Target, a bacterial GDP-mannose pyrophosphatase: MQNSDGHGDTVVLGAGRFIQLVRHGRWEWAERINASGAAALVPITDEGAIILIEQTRPPLGGPVIELPAGLVGDIPGQEDEDMALAAGRELVEETGYEAREVTFLARGPSSPGLSSECLALFLATGLRRVGPGGGVEHEDITVHEIALSEVDGWLRARAGAGVHIDVKVYAGLYFARQHLDAGGS

Starting binder, a 121-residue nanobody: EVQLVESGGGLVQPGGSLTLSCAASGFTFKHIVLAWYRQAPGKKRELVAGILLGILEKYADSVKGRFTISRDNAKNSVYLQMNSLRAEDTAVYYCAALNLDSDRPPRERYWGQGTLVTVSS

Co-folded model of the target and the binder:
């Protein structure tokens, strides 16, 4: 249609309900509709275990082990306060834990060659179980609690058995360990 | 329909205390963040304090140690205890509710009409 004549440089090539494909010049990428980013959490229990989730992801055709995560909205300018609360809420929904503290670790792109999504990583500590977890509606989420001392071997075994490990799990462990080591000694 | 009704604002001397209350109704969602924001003349509205279910609390640096947020989950009511008030705390205070069902756009933030707090001698 006539969209390219008067609207600047970016064109929507196709859209679903939640994701659209855009093009700018020679470049194409995916964008989320009605969300500007994502937050993921590294939840660590007082006993030194990490909480991970596992769910089937249709694009991959099988199970994926991931950090608990959710979309965060439209909030430039006061973002750290709202993002921590949003992340904490996602943690409750997916894992059944409410964190006492949600601490910013890092921010970066999820897949910069494919999408515009940026991810904020948070450490979640002081966990209290407040519900069953498992996600909402059509989500079927398995919650795993793995001691930090065992998690590297556990992930290797799962990957060797053909389970996808979201690379954000490794990034989260890297930043969480760095943070916890700086506070300990 | 979501409604937020604030109360407790008024005139108070520096060093004094006030308790703001907000009753929230019309929610159909389990996990709603309740929060207090404030807006002083000529400034942007800023988060003062937020609370999730009862242990995740966030405070603006300017109010830490002086203000305490709390929540009555049975009534979906949120309170702000303001102690050691300063002239800089003068603002309209707004109760807010945020539905954070992250996979259900659009996300909605609901606001009360505000209650004025004036700290002056």

The site centered on a target helix carrying E81, D82, L85, R89 and V92, and the strand from E98 to V102. The nanobody's CDR2 lay along that strand, while CDR1, CDR3 and framework residues Y37 and L47 met the helix. Numbering is sequential along each chain and follows no antibody scheme. All structures and outcomes here were computed, and none was tested experimentally.

The first variant carried G54→K in CDR2, where the glycine's backbone hydrogen-bonded to target E98. It was predicted to be a comparable hit to the parent, the best design so far, which stayed in place. The lysine lost that bond and only grazed target E98 and R128, apparently finding little use for its long side chain.

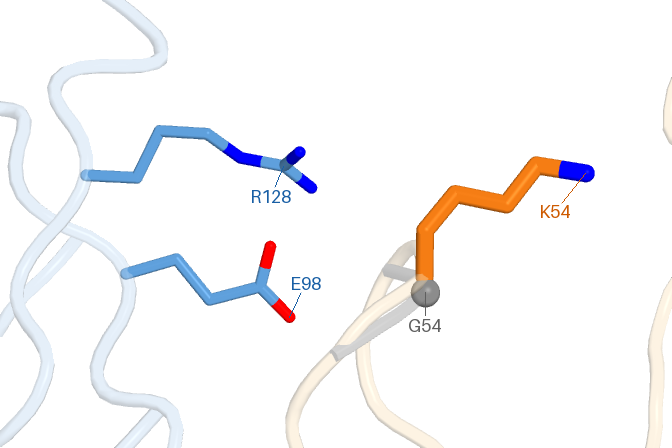
G54→K near target E98 and R128, with the old side chain gray, the new one orange and target residues blue. Throughout, dashed lines are the polar contacts of just the one model drawn; the text follows the consensus of the predictions, so the two can differ.

L53→H replaced a CDR2 leucine that rested against target V92, E98 and V130. The variant showed essentially unchanged predicted binding and was not kept. Histidine lost V130 but retained the other contacts, including a backbone hydrogen bond to E98, which may have been enough.

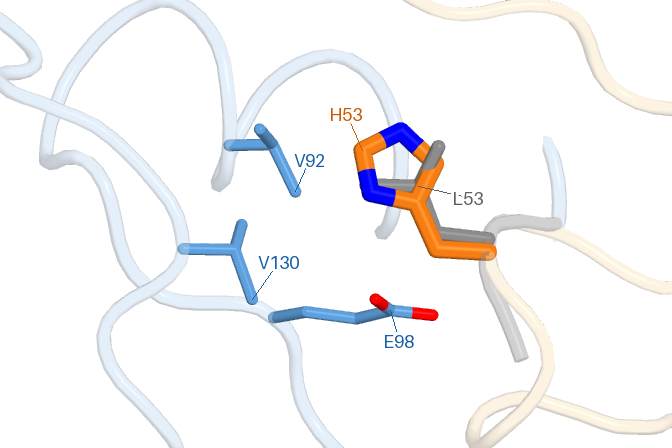
L53→H beside target V92, E98 and V130.

V33→W enlarged a CDR1 residue that sat against target L85. When it was modeled, the complex was severely destabilized, and no reliable binding arrangement emerged. The likely reason was that an indole ring could not fit where valine met the helix.

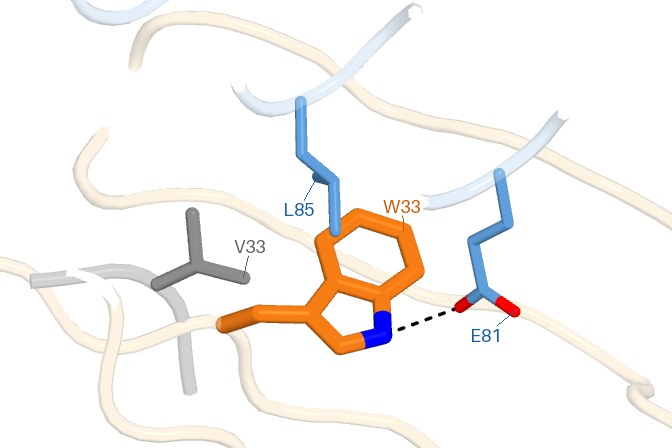
V33→W with target E81 and L85.

R109→V removed a CDR3 arginine that formed a salt bridge with target D82. This binder was a comparable hit in the prediction, and the parent was retained. Valine merely brushed target D74 and I75, but new contacts elsewhere, including binder Y37 with target P76 and binder L47 with target D82, may have offset the loss.

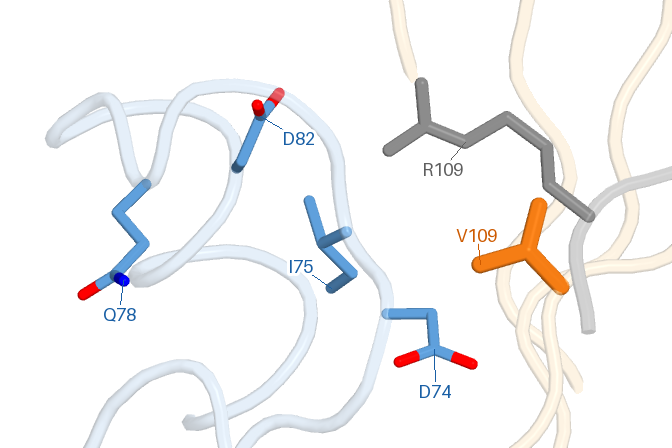
R109→V among target D74, I75, Q78 and D82.

E108→Y changed a CDR3 glutamate that had no lasting contact with the target. The variant showed improved predicted binding and became the parent. Tyrosine found no steady partner either, while binder P105 gained contact with target N34 and binder L100 lost its packing against target R89. These shifts did not clearly explain the gain, though removing a negative charge near an acidic site may have helped.

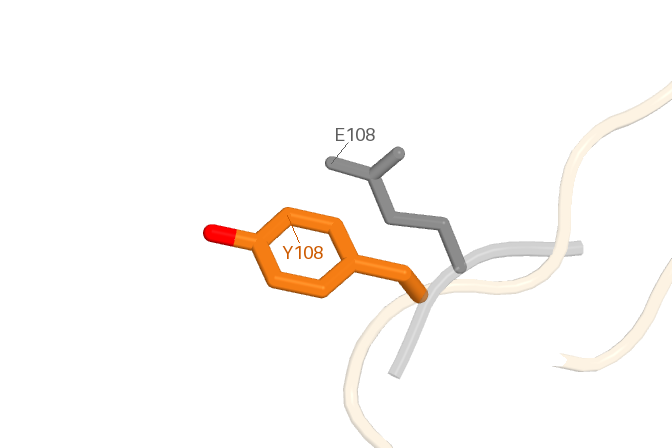
E108→Y, with no target residue close enough to be drawn.

L53→Y put a larger ring in place of the leucine touching target V92, E98 and V130. The modeled complex was strongly destabilized, and the binder could not be placed with confidence. Since histidine had been tolerated, the space probably admitted a small ring but not tyrosine's extra length.

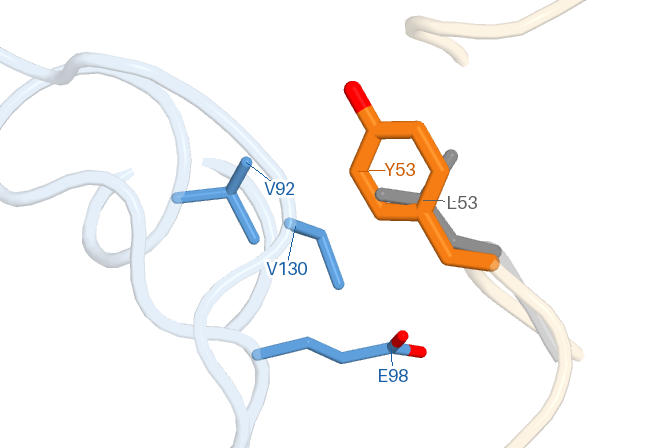
L53→Y beside target V92, E98 and V130.

H31→T and L56→Y came together. Binder H31 had hydrogen-bonded to target R89 and E93 and touched V92, while binder L56 lay against target L85 and V102. The pair gave a far weaker predicted hit than the parent, with no dependable pose. Crowding by tyrosine or loss of the histidine's contacts could have been responsible, but neither substitution was tried alone.

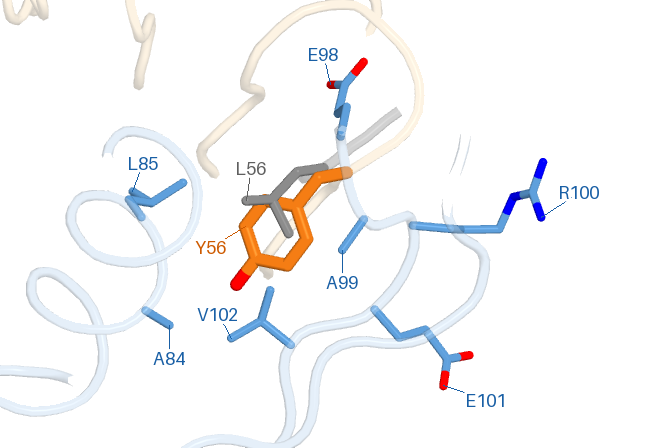
L56→Y amid target A84, L85 and E98 through V102.

V33→M lengthened the valine that, in this parent, contacted target L85 and R89. The variant showed sharply reduced predicted binding and settled into no convincing position. With both flexible methionine and rigid tryptophan failing, the gap against the helix seemed to need a compact side chain.

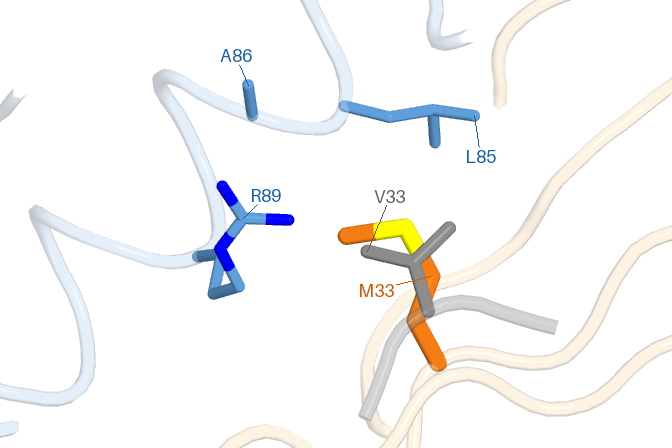
V33→M with target L85, A86 and R89.

S102→R replaced a CDR3 serine that hydrogen-bonded to target E139. When it was modeled, the complex was largely unaffected, and the parent stood. Arginine formed a salt bridge with target E137 instead, probably an even trade between polar contacts on the same acidic stretch.

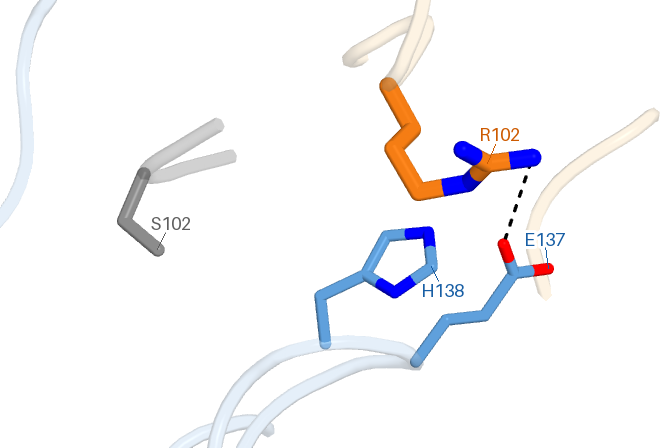
S102→R near target E137 and H138, with the old binder laid onto the new pose.

L100→K and P106→A were paired in CDR3. The leucine had touched target A86 and made a backbone hydrogen bond to R89, and the proline had rested on target L71, V72 and G73. This binder was predicted to be a far stronger hit and became the parent. Lysine formed a salt bridge with target E90, and alanine made backbone-to-backbone hydrogen bonds with target L71 and G73. Neighboring binder R107 also reached target N34 and G73. Both substitutions had plausible benefits, since one supplied a complementary charge and the other restored the backbone NH that proline lacks, but their shares could not be separated.

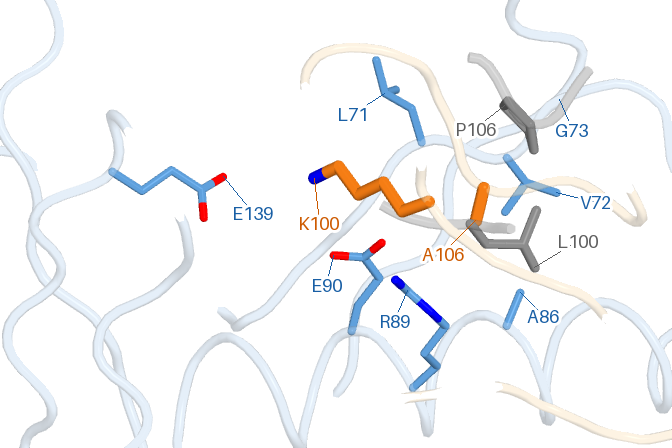
L100→K and P106→A with target L71, V72, G73, A86, R89, E90 and E139.

N99→Q added a methylene to a CDR3 residue that only skimmed target R89. The variant showed reduced predicted binding and was dropped. Glutamine held no persistent contact, although binder V33 gained one with target R89. Such small changes did not readily account for the decline.

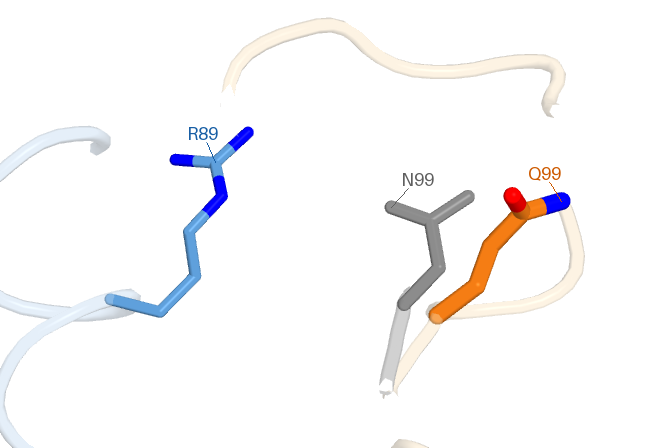
N99→Q near target R89.

R107→I replaced a CDR3 arginine that hydrogen-bonded to the backbone of target N34 and leaned on G73. When it was modeled, the complex was stabilized, making this the new parent. Isoleucine nestled against target V72, A86, R89 and E90, and the backbone bonds to target L71 and G73 now came from binder position 107 instead of 106. Binder K58 also gained a salt bridge with target E81. A branched hydrophobic side chain probably suited the space between the target's helix and its L71–G73 segment, anchoring CDR3 to both.

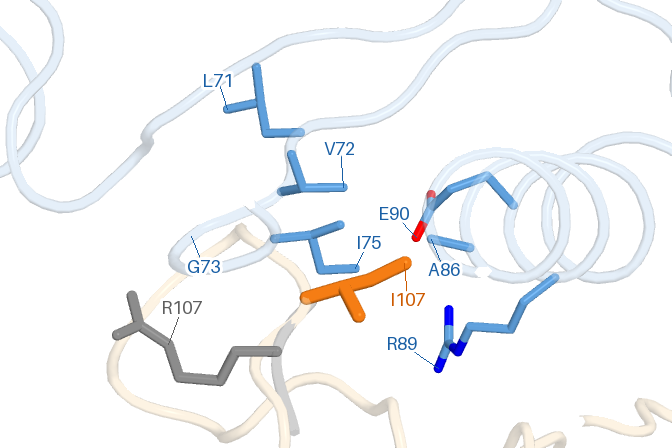
R107→I among target L71, V72, G73, I75, A86, R89 and E90.

L98→F and Y108→P were combined in CDR3. The leucine had contacted target I75 and D82, and the tyrosine by now lay against target N34, G73 and D74, hydrogen-bonding to the N34 backbone. The result was a weaker predicted hit than the parent. Phenylalanine touched target A86 instead, proline touched only target I75, and binder Y37 lost its packing on target D82. Either added bulk or a constrained backbone could have shifted the loop.

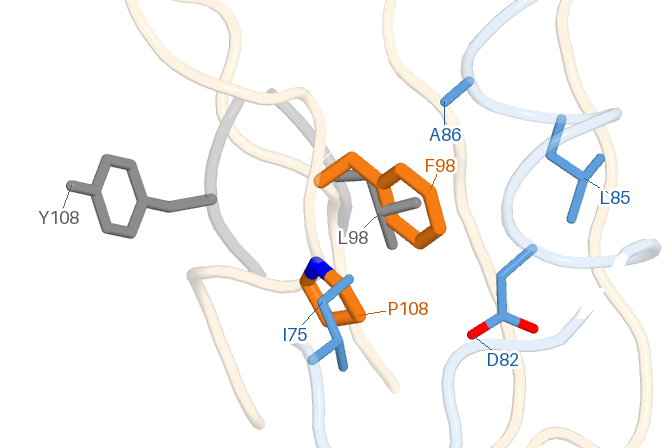
L98→F and Y108→P with target I75, D82, L85 and A86, the old binder laid onto the new pose.

N99→Q was then made in the current parent, where the asparagine hydrogen-bonded to target R89. The variant showed about the same predicted binding and was not adopted. Glutamine preserved the bond, which may explain why a substitution that had hurt in the previous parent was tolerated here.

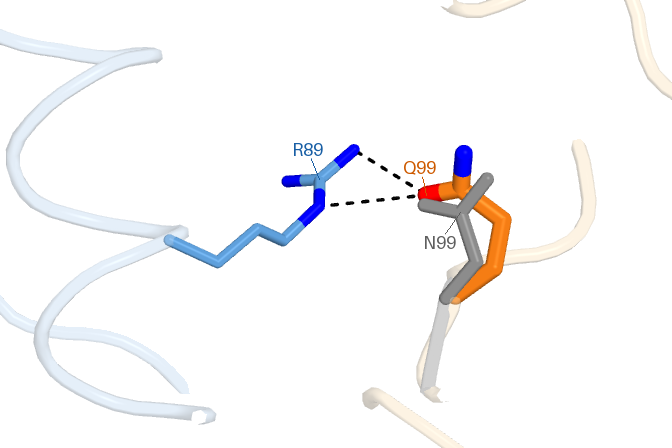
N99→Q beside target R89.

G54→N gave a side chain to the CDR2 glycine whose backbone bonded to target E98. The modeled complex was destabilized. That bond survived, but binder I55 lost contact with target R128. Because lysine had been tolerated in the starting design, a disturbance specific to asparagine or to this parent seemed likelier than a strict need for glycine.

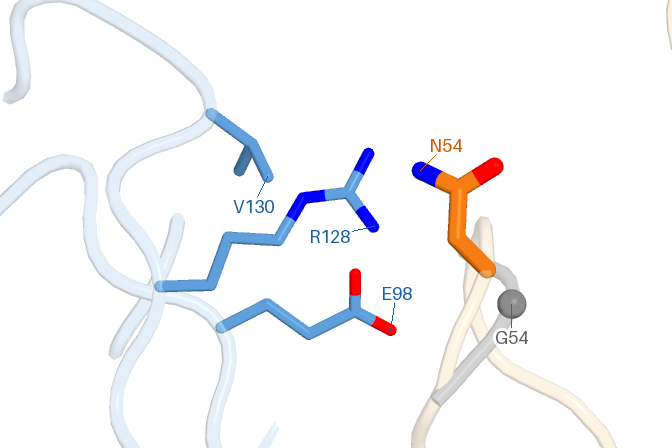
G54→N near target E98, R128 and V130.

Y108→L replaced the tyrosine lying against target N34, G73 and D74. The binder was computed to be a comparable hit, so the parent remained. Leucine kept G73 and D74 but gave up N34, suggesting that neither the aromatic ring nor the hydrogen bond to N34 was essential.

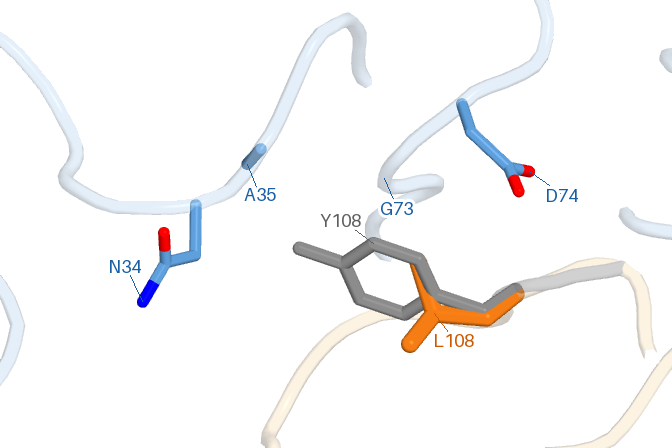
Y108→L with target N34, A35, G73 and D74.

I55→K and A106→W changed CDR2 and CDR3 together. The isoleucine had covered target E98, A99, R100 and R128, and the alanine had touched target L71 and V72. The variant showed reduced predicted binding. Lysine lost target A99 and R100 and brought a positive charge close to R128, while tryptophan added contacts with target F18, N34 and G73. Binder H31 lost its hold on target R89 and V92, and binder L53 its backbone bond to target E98. Charge repulsion, displacement by the large ring, or both may have outweighed the added packing.

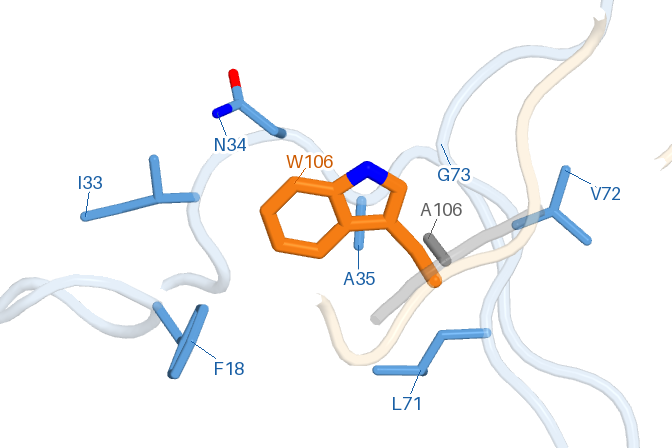
A106→W among target F18, I33, N34, A35, L71, V72 and G73.

The best design overall carried L100→K, P106→A, R107→I and E108→Y, had a confidently modeled interface, and was predicted to bind far better than the start.

Final sequence: EVQLVESGGGLVQPGGSLTLSCAASGFTFKHIVLAWYRQAPGKKRELVAGILLGILEKYADSVKGRFTISRDNAKNSVYLQMNSLRAEDTAVYYCAALNKDSDRPAIYRYWGQGTLVTVSS

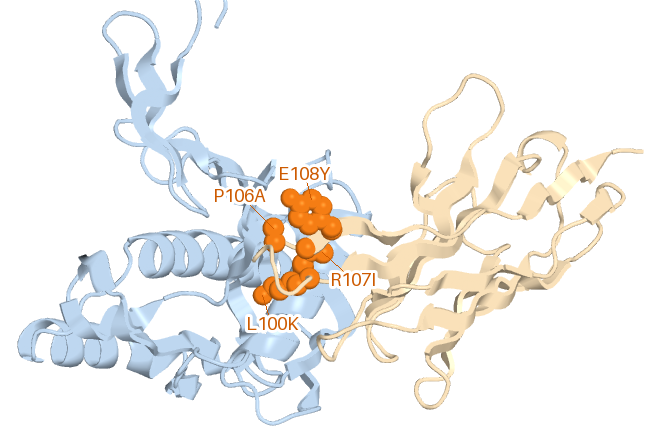
The final complex, with the target pale blue, the binder pale orange and side chains that differ from the start as orange spheres.

The predictions favored a binder that held the target helix from both sides. On one side, CDR2 kept its backbone bonds to target E98, with aliphatic L52, L53, I55 and L56 providing the packing and K58 pairing with target E81. On the other, CDR3 did best with hydrophobic I107 against the helix and its backbone bonded to target L71 and G73, alongside the combination of a small, non-proline residue at 106 and K100 facing target E90 and E93. Binder position 108 accepted uncharged tyrosine or leucine. Binder R109 ended in salt bridges with target D74 and D82, although it had been replaceable in the starting design.

The predictions most clearly disfavored extra bulk at close contacts: methionine or tryptophan in place of binder V33, and tyrosine in place of L53. They also went against G54→N and, on the evidence of paired substitutions only, against H31→T with L56→Y, L98→F with Y108→P, and I55→K with A106→W. Overall, they favored preserving the snug fit of CDR1 and CDR2 while matching CDR3 to the target's exposed backbone, hydrophobic surface and acidic side chains.